Biochemist: The target is the purine-binding chemotaxis protein CheW from Halanaerobium.

Target sequence: MSKDNNDLSRKQYITFSLGQERYGIELNEGKEILLPPEITRVPNTPDYVKGVINLRGGVITILDFKDILGIEKNKNDGYKKEENRIIITTIGNITSGFMVDQMQGILTLAGEDIEKENKNEMKSEFIKGIYTEANNVIPIIDLKRLISSRKEAI

Starting minibinder sequence: SRKKQEELYEKVSQELFAIYVEAVQKGSVDDEEIRKRIEKIRKVVERYAEEHGSPFAKALLQKLDKILEIVKAKGSSLNENDLYNLYLYFNQ

Backbone model:
């Protein structure tokens, strides 16, 4: 009982691959996971805007984490196209979708498990912390900051 | 308390969503494992309902019992869309 109540004070994270690296977002920021439907390109948008989809009558902007985080895209990456997913997220009143290469499970972490570095030393301004397990580094994306900085494209 | 009831609701909702996310990641649905996970969270809600006589928690139990009925009825044909729809059902 007492341990089960403490599960709500720890946070769960959806993890996924972007290229050869593993990243996470908070579970409660995710709303749905889609097999990518055909994405409608929108002219004159930043490269990180993949386009839009129609999800049950709503128009959802699809963004590419790799472009936003500056991750190199490899055309000959070994990842299969069928493993790609779109994570639908809602931050405040903004719903958007993010293309990821491969879903990689859920982590449950306490705040002390996540190293909060000096912002000038972080890999990207959109990373709010890093979890390290053995030799694996898993940056946690600051989705709220990312969405706030991209409001005009969404 | 009202705060405890909200936390209980969120705990169940998050578990159902986590089940769905994990099924998507695995590319497969293990209906027996999922049933056991739902039964486990049901026990948490049940204990709360018994300790506090909470009509709110009893309503959550009714939803969980219907979810379990669907999981058992579908058995090995349970799929990812079913899991997402069960999550939506719980939150309506």
């Amino acid at each position: 009982m007492s341990k089960d109540n403490n599960d709500l004070s720890r946070k769960q994270y959806i993890t996924f691959s972007l290229g050869q690296e593993r990243y996470g977002i908070e579970l409660n920021e995710g709303k749905e996971i889609l097999l990518p439907p055909e994405i409608t390109r929108v002219p004159n948008t930043p490269d990180y805007v993949k386009g839009v989809i129609n999800l049950r009558g709503g128009v959802i902007t699809i963004l590419d984490f790799k472009d936003i985080l500056g991750i190199e895209k490899n055309k000959n990456d070994g990842y299969k196209k069928e493993e790609n997913r779109i994570i639908i997220t809602t931050i405040g009143n903004i719903t958007s979708g993010f293309m990821v290469d491969q879903m990689q499970g859920i982590l449950t972490l306490a705040g002390e498990d996540i190293e909060k570095e000096n912002k000038n030393e972080m890999k990207s301004e959109f990373i709010k912390g890093i979890y390290t397990e053995a030799n694996n580094v898993i940056p946690i994306i600051d989705l709220k900051r990312l969405i706030s900085s991209r409001k005009e494209a969404i | 308390s009202r705060k405890k009831q909200e936390e209980l609701y969120e705990k169940v909702s998050q578990e159902l969503f986590a089940i769905y996310v994990e099924a998507v990641q695995k590319g497969s649905v293990d209906d027996e494992e999922i049933r056991k996970r739902i039964e486990k969270i049901r026990k948490v809600v049940e204990r709360y309902a018994e300790e506090h006589g909470s009509p709110f928690a009893k309503a959550l139990l009714q939803k969980l019992d219907k979810i379990l009925e669907i999981v058992k009825a579908k058995g090995s044909s349970l799929n990812e869309n079913d899991l997402y729809n069960l999550y939506l059902y719980f939150n309506q």

Structural biologist: All the structures and outcomes here are computed predictions, untested by experiment.

Biochemist: What does the binder mutation F17V do?

Structural biologist: The modelled interaction gets much weaker. In the starting design, F17 on helix 1 rests against the target's L27, G30 and K31. With valine, the binder has no reliable predicted placement. A short, branched side chain probably cannot cover the surface that the flat ring does.

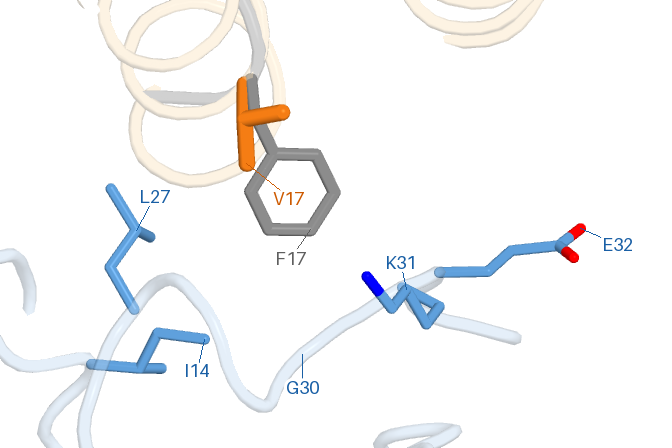
F17V overlaid on the earlier pose, with the old side chain gray, the new one orange, and target residues I14, L27, G30, K31 and E32 blue. Here and below, any dashes link polar atoms that lie close in one sampled model; the text counts only contacts that most of the models share.

Biochemist: What about K43R, on helix 2?

Structural biologist: The predicted effect is neutral, so the starting design remains the current lead. The swap keeps the positive charge, and neither side chain makes lasting contact with CheW.

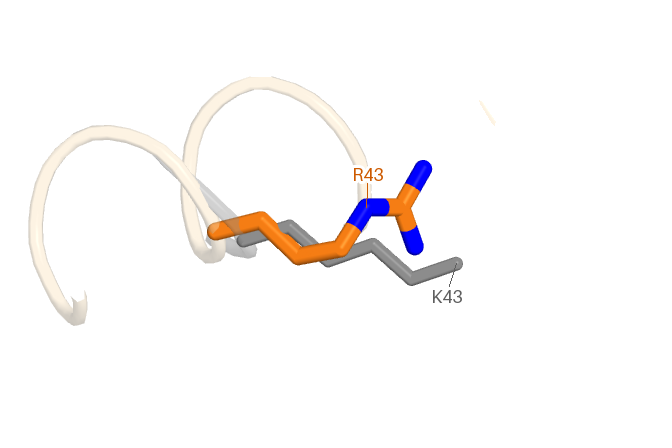
K43R, with no target residue near enough to show.

Biochemist: And F17M together with Q25I?

Structural biologist: That pair weakens the modelled interaction. It replaces both the ring and Q25, which lies farther along helix 1 against the target's M103, Q104 and G105. Both replacements are hydrophobic, yet the pose becomes uncertain, and either could be responsible.

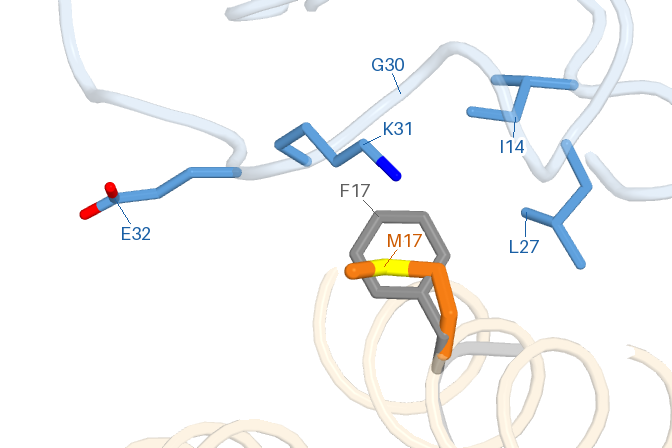
F17M beside target residues I14, L27, G30, K31 and E32.

Biochemist: How does V44A fare?

Structural biologist: The modelled interaction is essentially unchanged. Neither valine nor alanine at this helix 2 position steadily touches the target, which may be why trimming it is tolerated.

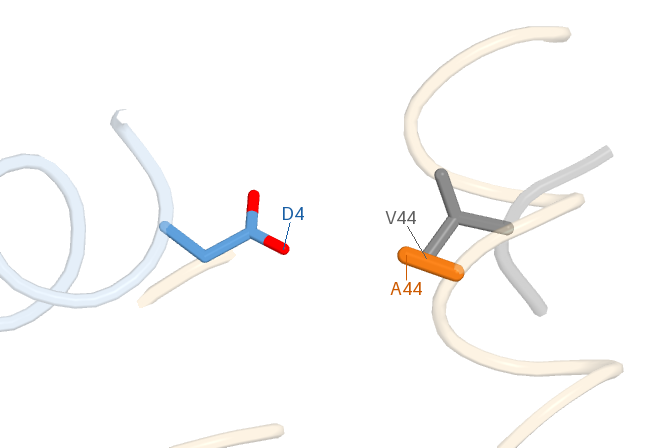
V44A, shown with target residue D4.

Biochemist: Suppose E10Q is combined with F17A.

Structural biologist: The predicted effect is strongly negative, and no dependable pose emerges. The binder's E10, on helix 1, has no regular partner in the current lead, whereas alanine removes a ring that touches the target. I suspect F17A, given the valine result, but this variant doesn't separate the two.

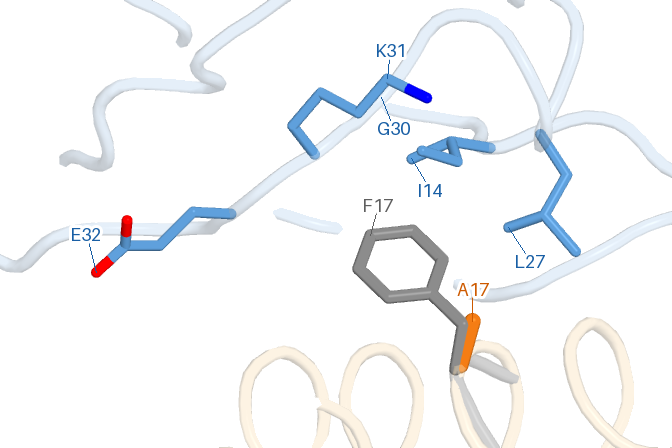
F17A on the earlier pose, near target residues L27, G30 and K31.

Biochemist: What happens with K40R?

Structural biologist: It leaves the modelled interaction about where it was and isn't adopted. This helix 2 position stays positively charged, with no consistent target contact before or after.

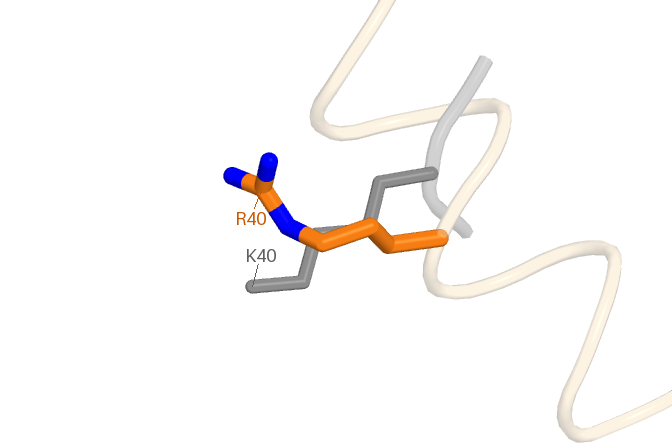
K40R, with no target residue within drawing range.

Biochemist: How about R47K with Y87P?

Structural biologist: The predicted effect is negative. The binder's R47, on helix 2, grazes target M1, and its Y87, on helix 4, grazes target K31. Neither replacement keeps a steady contact, though binder Y84 gains a hydrogen bond to target R56. Proline lacks a backbone NH and may disturb helix 4, but its effect isn't isolated.

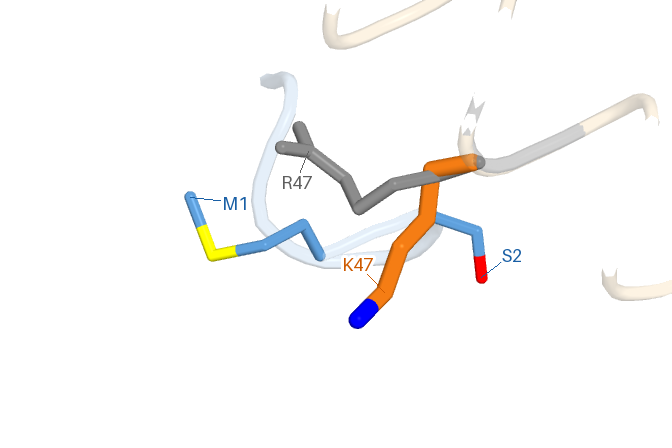
R47K near target residues M1 and S2, with the old binder overlaid on the new pose.

Biochemist: What comes of E7R plus F17T?

Structural biologist: A far weaker modelled interaction. In the current lead, E7 on helix 1 leans on target L8. This variant reverses that residue's charge and swaps the ring at 17 for a small, polar side chain. Both may contribute, but the placement is too uncertain to read new contacts.

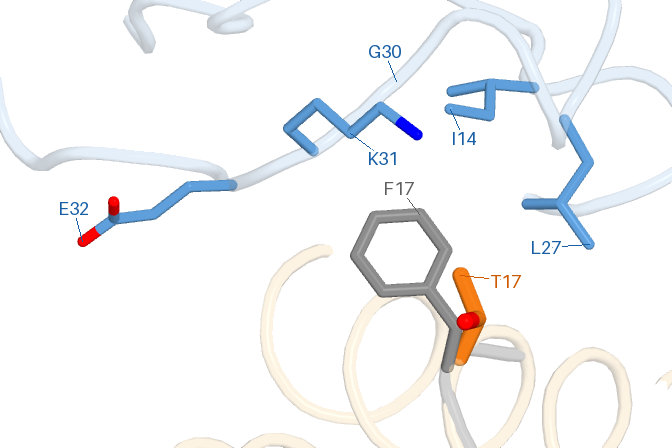
F17T on the earlier pose, beside target residues L27, G30 and K31.

Biochemist: And V24Y with R47I?

Structural biologist: Together they have a large negative predicted effect and leave no trustworthy pose. The binder's V24, on helix 1, sits against target I33, while its R47 only brushes target M1. Tyrosine may be too bulky for the valine's place, although R47I could also matter.

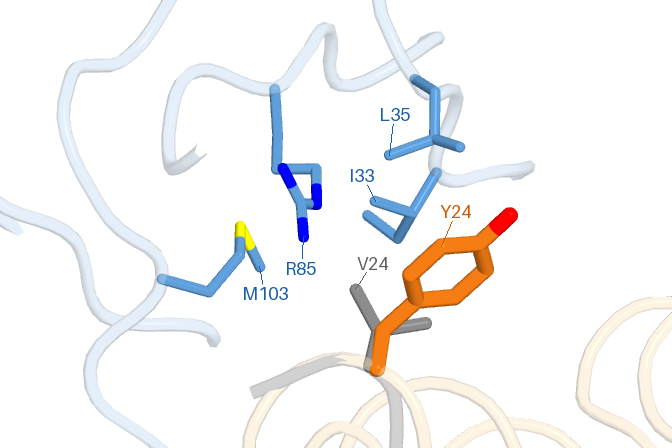
V24Y among target residues I33, L35, R85 and M103.

Biochemist: What do F17H and V21L do together?

Structural biologist: The modelled interaction gets weaker, and the binder's position is no longer well defined. Its V21, a helical turn from F17, normally nestles against the target's I33 and I106. Leucine is longer and branches differently, while histidine offers a smaller, more polar ring than phenylalanine, so either could spoil the hydrophobic fit.

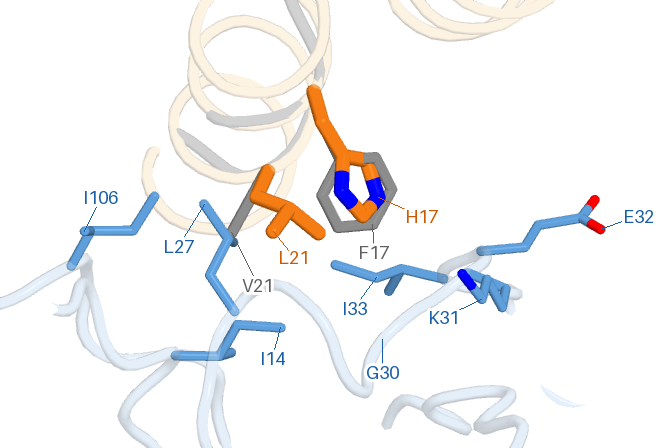
F17H and V21L on the earlier pose, with target residues including L27, G30, K31, I33 and I106.

Biochemist: What about the charge reversal E22K?

Structural biologist: Its predicted effect is negative. E22 on helix 1 lies against target I106, and with lysine the pose is unreliable. The glutamate has no salt bridge to the target to lose, so the contacts don't explain this well.

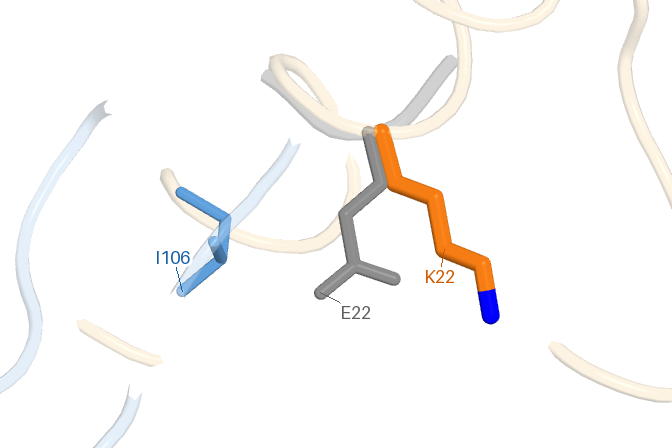
E22K next to target residue I106.

Biochemist: And E51M paired with Y84K?

Structural biologist: The modelled interaction weakens, with no clear placement for the binder. Its E51, on helix 2, has no stable target contact, but Y84 on helix 4 both presses against and hydrogen-bonds to target E32. Lysine might seem a natural partner for glutamate, yet it may not replace the ring's packing. E51M could share the blame.

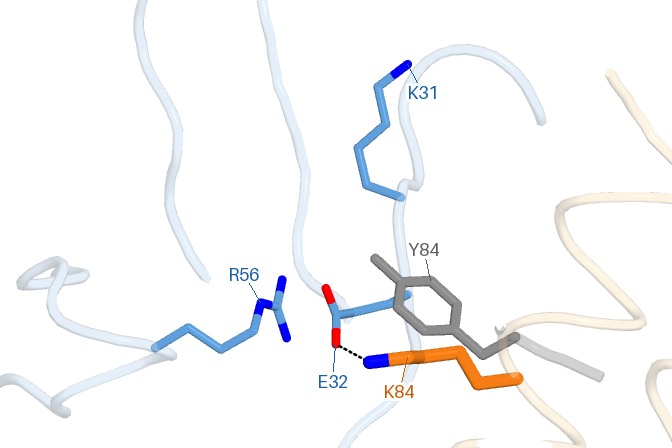
Y84K with target residues K31, E32 and R56.

Biochemist: What if V21L comes with F17N?

Structural biologist: The predicted effect is strongly negative, so the starting design is still the current lead. Both hydrophobic contact residues change, and no convincing pose results. The histidine variant also carries V21L and loses less, suggesting that a ring at 17 serves better than a small amide.

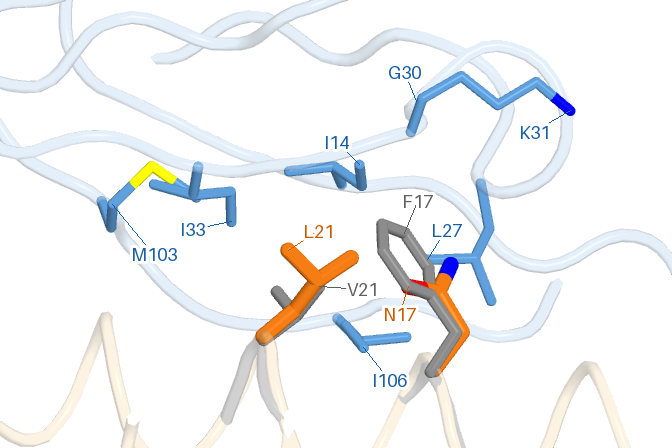
F17N and V21L on the earlier pose, with target residues including L27, K31, I33, M103 and I106.

Biochemist: How does E15D with L83M turn out?

Structural biologist: The modelled interaction gets stronger, and this variant becomes the current lead. On helix 1, E15 has no steady partner, while the shorter aspartate just brushes target Q12. Position 83, on helix 4, has no persistent target contact either way. So little change at the interface doesn't explain the gain, and neither mutation can be credited alone.

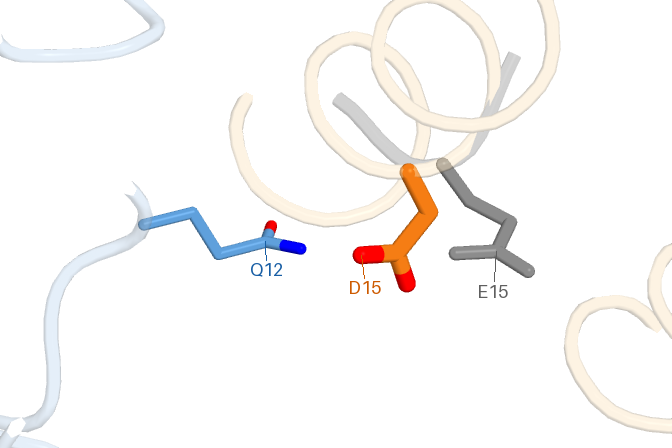
E15D near target residue Q12.

Biochemist: On that background, what does S13R do?

Structural biologist: The predicted effect is positive, so it joins the current lead. Serine at this helix 1 position makes no regular contact, but arginine reaches the backbone of target G30 and hydrogen-bonds to it. Elsewhere, binder Q14 now meets target N28 and binder F17 adds target I14 and I33, while binder V24 loses I33. The gains apparently outweigh that loss and the arginine's closeness to the positively charged target K31.

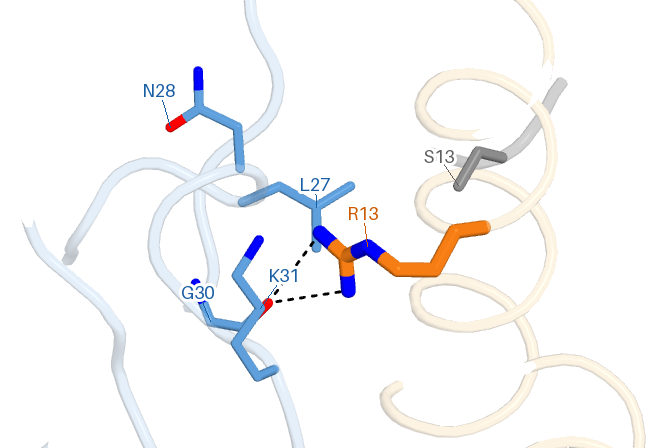
S13R with target residues L27, N28, G30 and K31.

Biochemist: What about adding Q25A and K40R?

Structural biologist: The modelled interaction becomes much stronger, and both are carried forward. Alanine keeps the glutamine's contacts with target M103 and Q104 but gives up G105, while binder position 40 still has no steady partner. K40R alone is neutral in the starting design, so Q25A is the likelier cause. A small, helix-favoring side chain may settle more easily against this target strand.

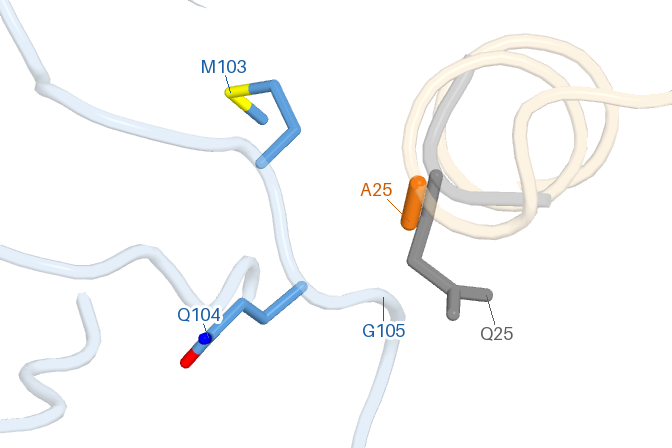
Q25A beside target residues M103, Q104 and G105.

Biochemist: And E22A?

Structural biologist: There is no appreciable predicted effect, and the current lead keeps its glutamate. Alanine loses the contact with target I106, which therefore seems dispensable. The E22K result may reflect lysine's charge or length instead, though the two backgrounds differ.

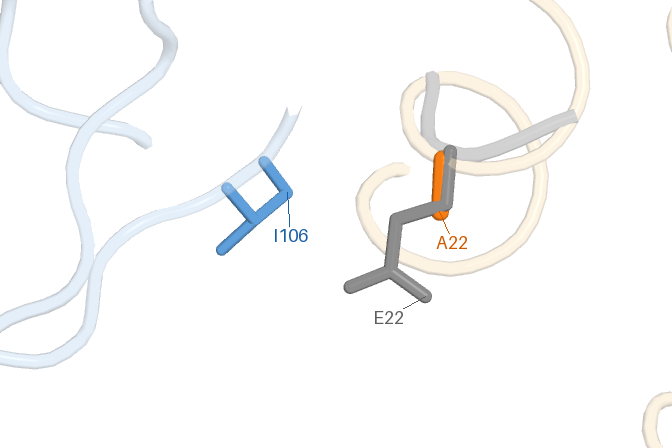
E22A next to target residue I106.

Biochemist: Which design comes out best overall?

Structural biologist: The one carrying S13R, E15D, Q25A, K40R and L83M. Its modelled interaction is much stronger than the starting design's, and its interface is predicted with confidence.

Final sequence: SRKKQEELYEKVRQDLFAIYVEAVAKGSVDDEEIRKRIERIRKVVERYAEEHGSPFAKALLQKLDKILEIVKAKGSSLNENDMYNLYLYFNQ

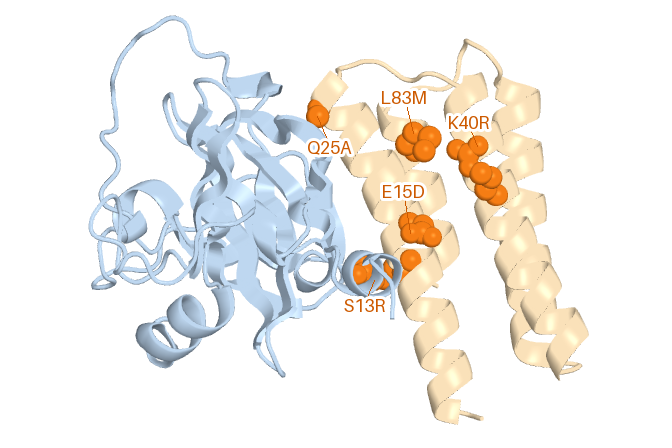
The whole final complex, with the target pale blue, the binder pale orange, and side chains that differ from the start as orange spheres.

Biochemist: So what does this target want from a binder?

Structural biologist: The predictions favor a hydrophobic face on helix 1, with phenylalanine at 17 spread over the target's I14, L27 and G30 through I33. Along that helix, A18, Y20 and V21 together cover target I33, G105 and I106, while V24 meets target R85 and M103. A small residue appears to suit position 25, against target M103 and Q104, and arginine at 13 supplies a hydrogen bond to the target's G30 backbone.

Polar contacts surround this face. Binder E10 and E80 form salt bridges with target K31 and R85, respectively, and binder Y84 and Y87 hydrogen-bond to target E32 and the K31 backbone, though no variant tests these individually.

The predictions argue against lysine at 22 and against replacing F17, since every variant lacking it fares worse. With less certainty, because the mutations come in pairs, they also disfavor leucine at 21, tyrosine at 24, isoleucine at 25, lysine at 84 and proline at 87.